Minibinder mutants against ACC deaminase

The target is 1-aminocyclopropane-1-carboxylate (ACC) deaminase from Burkholderia, or possibly one domain of it.

Target sequence: MPSCDETAAARWWQPPSSPTLVCIVGDDTLPAACCGALANRLAGVPQVALLSCAEPARLHALWLDARERMPAEAAQVERALGRLSRDVRLLLWSQQPASLDWVGGVHGHQTFVVRHCPLTCDETELRRAADAALTLLRSAMRLRIDAEY

Starting binder: MTYQELVVDVQLEMLEEAIEAAKENGKDSSGIEALAEKIQYKLGNPDYGVQISDLEALVERSKQLVKENPEAKKHLKLVIEILEIQIAHKKANQ

Here is the predicted structure of the unmutated complex.
Amino acid sequence: MPSCDETAAARWWQPPSSPTLVCIVGDDTLPAACCGALANRLAGVPQVALLSCAEPARLHALWLDARERMPAEAAQVERALGRLSRDVRLLLWSQQPASLDWVGGVHGHQTFVVRHCPLTCDETELRRAADAALTLLRSAMRLRIDAEY
Amino acid sequence: MTYQELVVDVQLEMLEEAIEAAKENGKDSSGIEALAEKIQYKLGNPDYGVQISDLEALVERSKQLVKENPEAKKHLKLVIEILEIQIAHKKANQ
């Protein structure tokens, strides 16, 4: 019996929906329980999605090197990000967020970073990530009003 | 801050701006003022225990206010969008 592949290059912990305006992008530098715990906290927050990206530096290199056809693993990340409307803002949640910077360039999403990279999945770190997402969400909603013409 | 607190705060900010838009255009703002009071009471008060029917009634009243106060349309539309998101979420989790 095949085992579940926990190392997929892109994994949705909270998939996007039509009202989604913020997508948190985590990676495998986070303690193993982090994305699951944050997803549980975000279950009542339909406007925030949560994606994890495995080995972002390696995927970045694959994405940069692609010519005619994107390698399968980089394509997983590209397709995942393609589910997000263009006004969705990415919030990078990582111990090495510079390794994720490239994801904003895939489809032209503005990127932001959670300050203070998590060393654990304790309540303080989860609250910081969730609060950063909510702050960014407020800004996104306000921008829609200011831009309406 | 919780998600509920955030979206209610955004709705109340939009309604304050809607009230200002109505007044700047010489329009009656009393309906928008009443809507703000109801949202604060029903959605800003966790003890109230808001129901889907409360949210649906707020959507219908807000849509009527869009017709009565077109100068505040963009502000009222965001209020409505947030209410509809909450309705869909509650229905999905009932």
């Amino acid at each position: 019996m095949p085992s579940c592949d926990e190392t997929a290059a892109a994994r949705w912990w909270q998939p996007p929906s039509s009202p989604t305006l913020v997508c948190i992008v985590g990676d495998d530098t986070l303690p193993a329980a982090c994305c699951g715990a944050l997803a549980n906290r975000l279950a009542g927050v339909p406007q925030v999605a949560l994606l994890s990206c495995a080995e972002p530096a390696r995927l970045h290199a694959l994405w940069l090197d692609a010519r005619e056809r994107m390698p399968a693993e980089a394509a997983q990340v590209e397709r995942a990000l393609g589910r997000l409307s263009r006004d969705v803002r990415l919030l990078l949640w990582s111990q090495q967020p510079a390794s994720l910077d490239w994801v904003g360039g895939v489809h032209g999403h503005q990127t932001f970073v959670v300050r203070h990279c998590p060393l654990t999945c304790d309540e303080t770190e989860l609250r910081r990530a969730a609060d950063a997402a909510l702050t960014l969400l407020r800004s996104a909603m306000r921008l829609r009003i200011d831009a309406e013409y | 801050m919780t998600y509920q607190e955030l979206v209610v705060d955004v709705q109340l900010e939009m309604l304050e701006e809607a009230i200002e838009a109505a007044k700047e255009n010489g329009k009656d703002s009393s309906g928008i003022e009443a809507l703000a009071e109801k949202i604060q009471y029903k959605l800003g008060n966790p003890d109230y225990g808001v129901q889907i029917s409360d949210l649906e009634a707020l959507v219908e009243r807000s849509k009527q206010l869009v017709k009565e106060n077109p100068e505040a349309k963009k502000h009222l539309k965001l209020v409505i969008e947030i209410l509809e998101i909450q309705i869909a979420h509650k229905k999905a989790n009932q």

All structures and binding effects here are computed, not measured.

Consider p.Leu6Met + p.His89Phe in the binder. Leu6, in helix 1, rests on the target's Leu134, Leu137 and Arg138, and His89, in helix 4, on its Pro46. Predicted affinity is raised over the starting design, so this mutant becomes the parent. Met6 trades Leu134 for the target's Met141, and Phe89 adds its Gly44, although binder Glu13 loses a salt bridge to target Arg142. Better nonpolar packing at either site may be responsible.

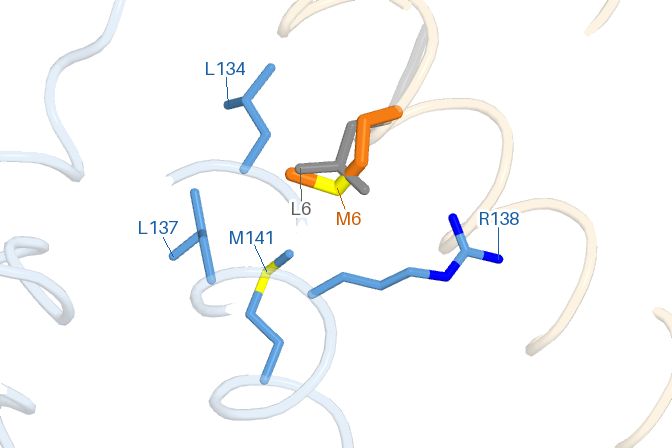
p.Leu6Met beside target Leu134, Leu137, Arg138 and Met141, with the old side chain gray, the new one orange and target residues blue. Only one of the repeated predictions is pictured each time, with dashes for its possible hydrogen bonds; some don't hold up in repeat predictions, and the text doesn't count them.

In p.Asp9Asn + p.Lys74Pro, helix 1 gives up an aspartate paired with target Arg138, and helix 4 a lysine lying against target Ile145 and Tyr149. The predicted binding call is a large loss. Neutral Asn9 finds no lasting partner, and Pro74 keeps only Tyr149. The missing charge pair probably matters, and proline may also strain the helix.

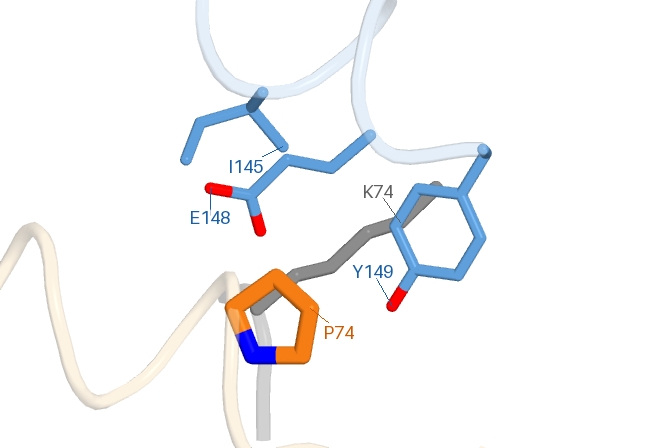
p.Lys74Pro with target Ile145, Glu148 and Tyr149.

The pair p.Asp9Glu + p.Glu17Arg alters the helix 1 acids that bridge to target Arg138 and Arg142, respectively. Per the model, binding moves downward from the parent. Glu9 only grazes Arg138, and Arg17 only grazes target Asp146. Binder Glu13 switches from Arg138 to Arg142, which binder Met14 leaves. Position 9 may need aspartate's shorter reach, and a positive charge at 17 seems ill suited to these arginines.

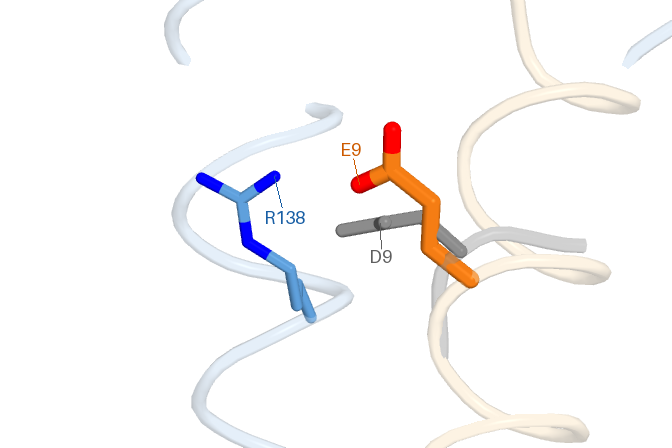
p.Asp9Glu with target Arg138.

With p.Val10Gln + p.Lys74Tyr, the binder replaces a helix 1 valine touching target Arg138 and the lysine on target Ile145 and Tyr149. Predicted association is strongly disfavored relative to the parent. The model cannot place this mutant reliably, so contacts offer no explanation.

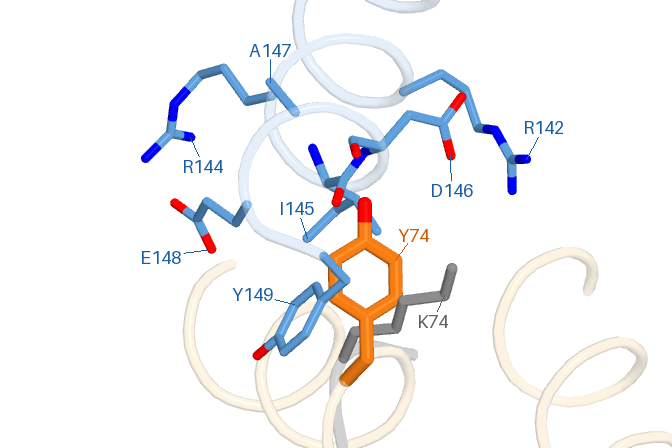
p.Lys74Tyr overlaid on the parent's pose, with target Arg142 and Arg144 through Tyr149.

Consider p.Met14Asp + p.Lys74Arg. Met14, in helix 1, leans on target Arg142, while Lys74 meets target Ile145 and Tyr149. Predicted affinity is sharply lowered, and no dependable binding arrangement emerges. Aspartate might be expected to suit an arginine, but it lacks methionine's nonpolar length and favors helices less. The change at 74 could equally be responsible.

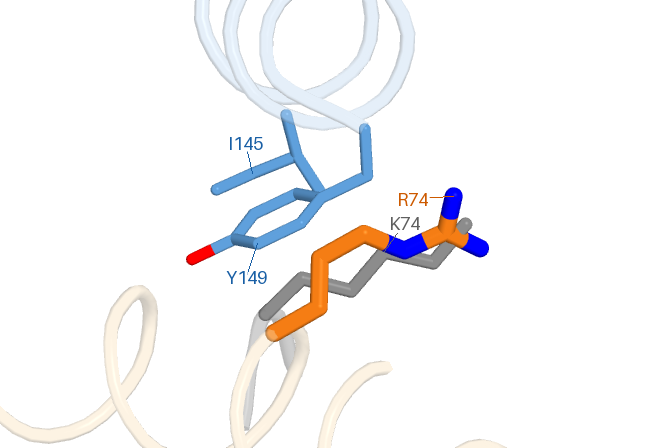
p.Lys74Arg overlaid on the parent's pose, with target Ile145 and Tyr149.

Both changes in p.Leu78Val + p.Phe89Glu fall in helix 4, where Leu78 covers target Met141 and Ile145, and Phe89 covers target Gly44 and Pro46. The computed call is a heavy loss. Val78 retains only Ile145, and Glu89 only Pro46. Valine appears too short to span its site, and glutamate puts a charge against an uncharged stretch of loop.

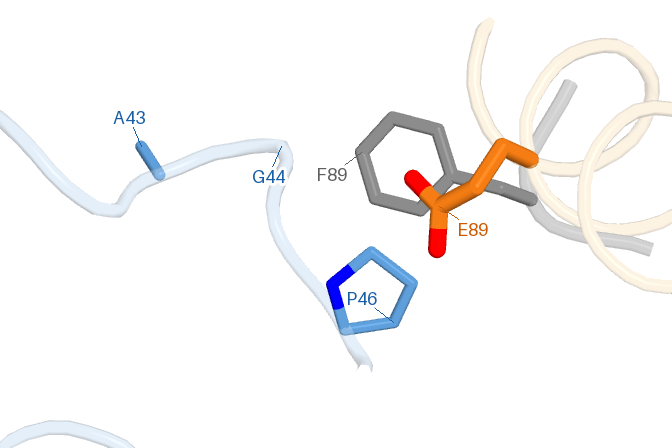
p.Phe89Glu with target Ala43, Gly44 and Pro46.

Also in helix 4, p.Lys77Met + p.Ile85Val replaces a lysine that brushes target Glu148 and Tyr149 and an isoleucine seated on target Pro19 and Gln47. Modelled binding moves upward, and this mutant becomes the parent. Met77 settles on Tyr149, and Val85 adds target Pro46 to its contacts. Binder Lys73 also reaches Tyr149, while Lys74 exchanges target Ile145 for a salt bridge to Asp146. Methionine plausibly suits the aromatic ring and valine the tight space by the loops, but their contributions cannot be separated.

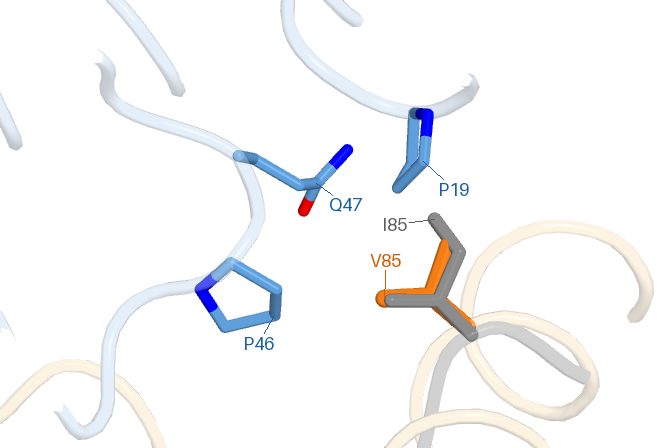
p.Ile85Val with target Pro19, Pro46 and Gln47.

The mutant p.Thr2Val + p.Glu17Gln changes a loop threonine that skims target Leu134 and the glutamate paired with target Arg142. Its predicted association is much less favorable than the parent's. Neither new residue holds a contact. Binder Met1 picks up target Asp131 and Leu134, and Glu13 bridges to Arg142, but Met14 loses its contact, as do Lys73 with target Tyr149 and Lys74 with Asp146. As with arginine at 17, removing the negative charge is a likely cost.

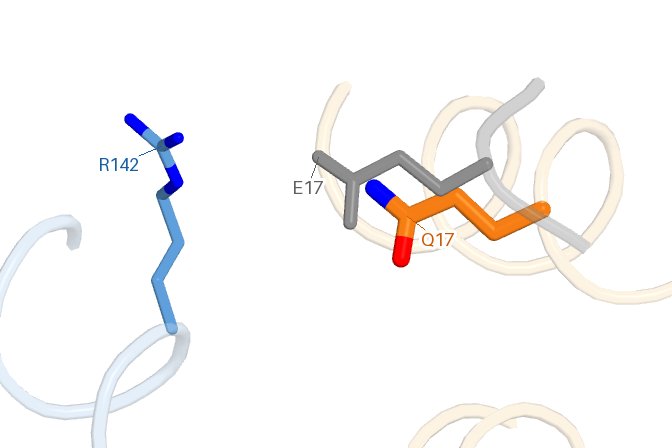
p.Glu17Gln with target Arg142.

Consider p.Met77Asp + p.Leu78Val, at neighboring residues that lie on target Tyr149 and on target Met141 and Ile145, respectively. Expected affinity is greatly lowered. Asp77 has no stable partner, and Val78 again misses Met141. Binder Met14 and Lys74 move onto Ile145, but Lys73 leaves Tyr149 and the bridge from Lys74 to target Asp146 breaks. Both replacements probably offer too little nonpolar surface.

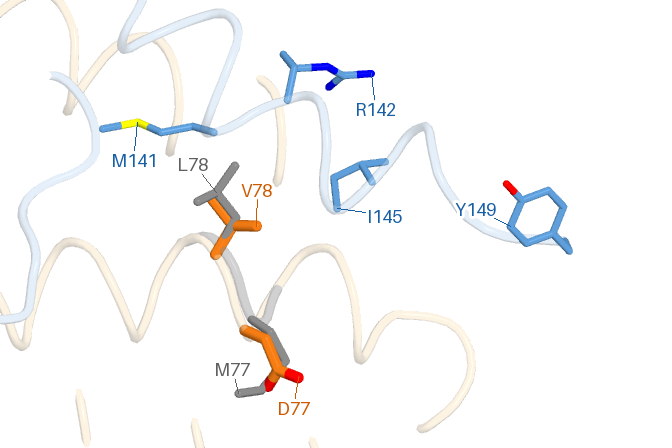
p.Met77Asp + p.Leu78Val with target Met141, Arg142, Ile145 and Tyr149.

The changes p.Leu78Ile + p.Phe89Met remove the leucine on target Met141 and Ile145 and the ring on target Gly44 and Pro46. The predicted call is a large loss. Ile78 misses Met141 and Met89 misses Gly44. Binder Met6 gains target Leu134, but Tyr3, Lys74 and Val85 lose target Pro46, Tyr149 and Pro19, respectively. Both replacements are hydrophobic, which suggests that shape matters at one or both sites.

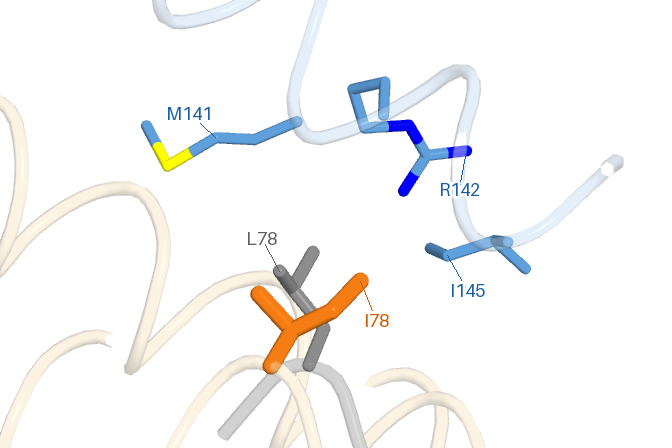
p.Leu78Ile with target Met141, Arg142 and Ile145.

In p.Tyr3Met + p.Glu81Gln, the outgoing helix 1 tyrosine touches target Val45, Pro46, Gln47, Leu134 and Leu137 and hydrogen bonds to Gln47. The helix 4 glutamate pairs with target Arg144, close to the like-charged Glu148. Per the model, binding moves far downward, with no trustworthy placement on the target. Methionine lacks tyrosine's ring and hydroxyl, and glutamine cannot form a salt bridge, so either could be the cause.

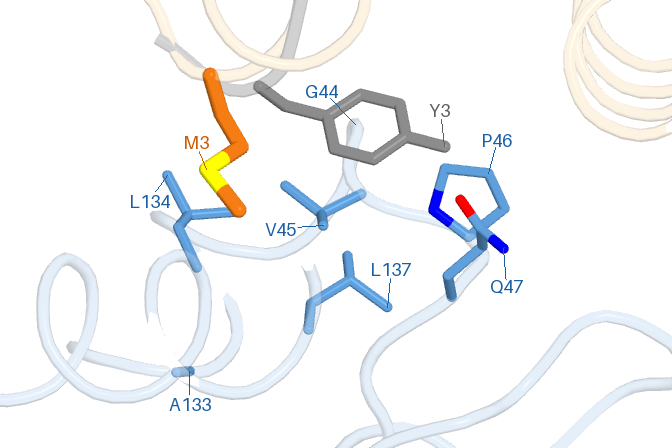
p.Tyr3Met overlaid on the parent's pose, with target Gly44 through Gln47, Ala133, Leu134 and Leu137.

The pair p.Val10Ile + p.Leu78Arg changes the valine on target Arg138 and the leucine on target Met141 and Ile145. Computed association is strongly disfavored. Ile10 adds Met141, while Arg78 leaves it, keeps Ile145, touches target Tyr149, pairs with Glu148 and hydrogen bonds to the backbone of the like-charged Arg144. Binder Met6 also leaves Met141, and the Lys73 contact and Lys74 salt bridge disappear. The new polar contacts apparently cannot make up for the disturbed packing.

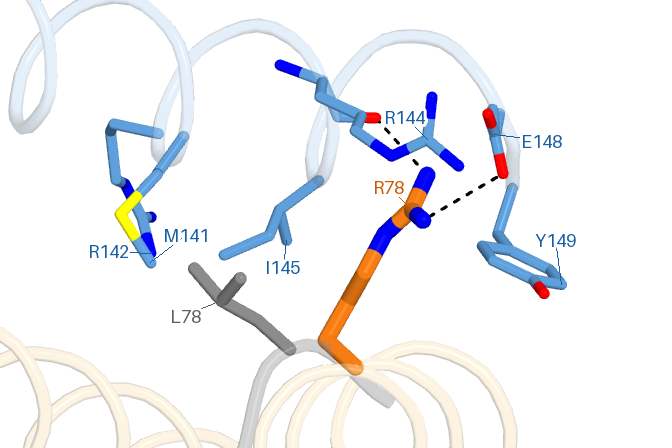
p.Leu78Arg with target Met141, Arg142, Arg144, Ile145, Glu148 and Tyr149.

Consider p.Met77Lys + p.Phe89Lys, replacing the residues on target Tyr149 and on target Gly44 and Pro46. Predicted affinity is lowered substantially. Lys77 makes no persistent contact, and binder Lys74 loses target Asp146. Lys89 keeps both loop contacts and hydrogen bonds to the Gly44 backbone, so contacts explain little there. Placing charges on these largely nonpolar surfaces may be costly.

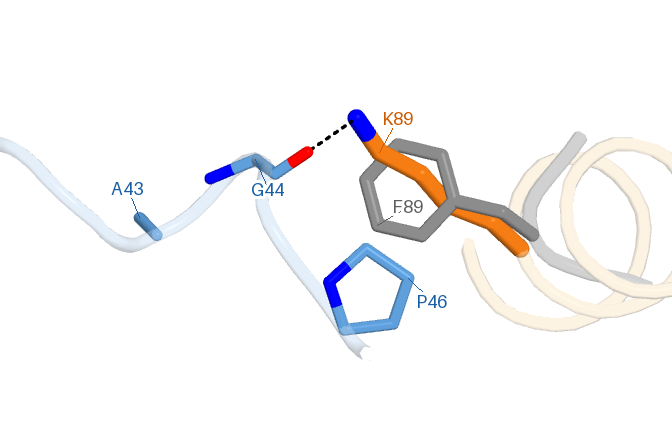
p.Phe89Lys with target Ala43, Gly44 and Pro46.

In helix 4, p.Lys73Leu + p.Glu81Lys replaces a lysine resting on target Tyr149 and the acid bridged to target Arg144. The modelled call is a severe loss, and the binder's position is uncertain. Lysine at 81 could repel Arg144. Together with the glutamine mutant, this suggests the acid matters, although neither tests it alone.

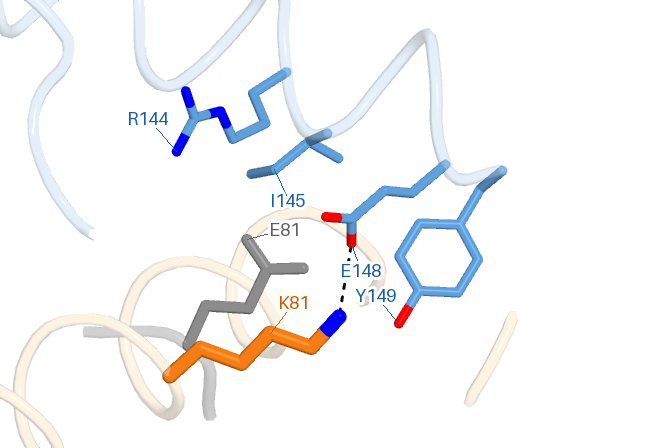
p.Glu81Lys with target Arg144, Ile145, Glu148 and Tyr149.

The mutant p.Met6Leu + p.Gln11Leu alters helix 1, where Met6 touches target Leu137, Arg138 and Met141, and Gln11 has no regular partner. Predicted binding moves downward. Leu6 swaps Leu137 for target Leu134, and Leu11 stays unengaged. Binder Glu13, His75 and Leu78 gain target Arg142, Ile145 and Arg144, respectively, but Lys74 loses Asp146 and Tyr149. The result is consistent with a preference for flexible methionine at 6, although Leu11 could act indirectly.

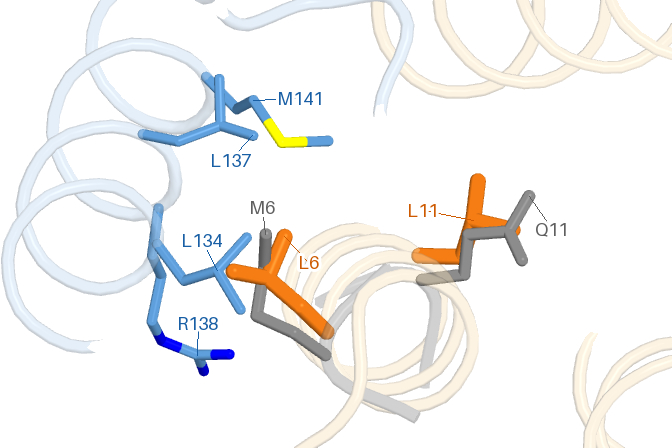
p.Met6Leu + p.Gln11Leu with target Leu134, Leu137, Arg138 and Met141.

With p.Met6Arg + p.Met77Arg, the binder exchanges the methionine on target Leu137, Arg138 and Met141 and the one on target Tyr149. Predicted association is heavily disfavored relative to the parent, and no convincing complex forms in the model. Both changes put charge into nonpolar contacts, and Arg6 might also be repelled by Arg138.

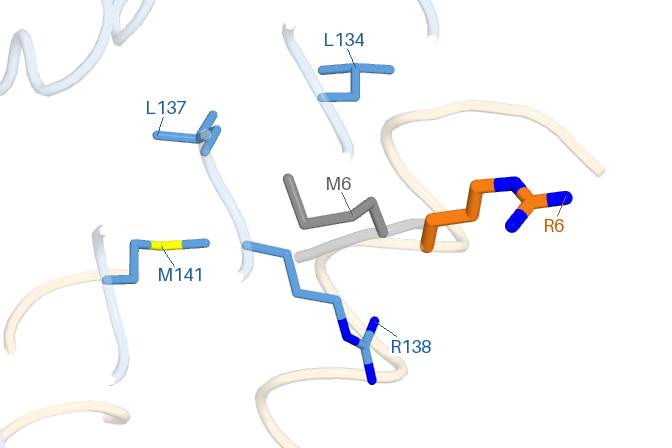
p.Met6Arg overlaid on the parent's pose, with target Leu134, Leu137, Arg138 and Met141.

The best design carries p.Leu6Met + p.Lys77Met + p.Ile85Val + p.His89Phe. It is predicted to bind far better than the starting design, with a confidently modelled interface.

Final binder: MTYQEMVVDVQLEMLEEAIEAAKENGKDSSGIEALAEKIQYKLGNPDYGVQISDLEALVERSKQLVKENPEAKKHLMLVIEILEVQIAFKKANQ

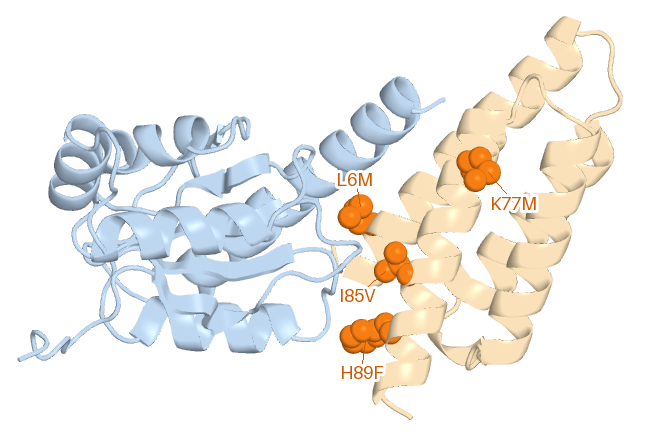
The final complex, with the target pale blue, the binder pale orange and side chains that differ from the start as orange spheres.

Every mutant pairs two changes, so preferences at single positions remain inferences. The predictions favor a binder whose helices 1 and 4 cover the target's last helix and adjacent loops with well-fitted, largely nonpolar side chains. Binder Tyr3 spans target Val45 to Gln47, Leu134 and Leu137. Met6, Leu78 and the untested Ile82 surround target Met141, Val10 and Met14 lie along the target's arginines, and Met77 meets its Tyr149. At the target's loops, the model prefers small Val85 and aromatic Phe89.

The predictions also favor acids facing the target's arginines: binder Asp9 and Glu13 at Arg138, Glu17 at Arg142, and Glu81 at Arg144. Binder Lys74 pairs with target Asp146 and joins Lys73 on Tyr149. They disfavor neutralizing or reversing the acids at 9, 17 and 81, lengthening Asp9, replacing Lys74, putting valine or isoleucine at 78, and adding charge at 6, 14, 77, 78 or 89.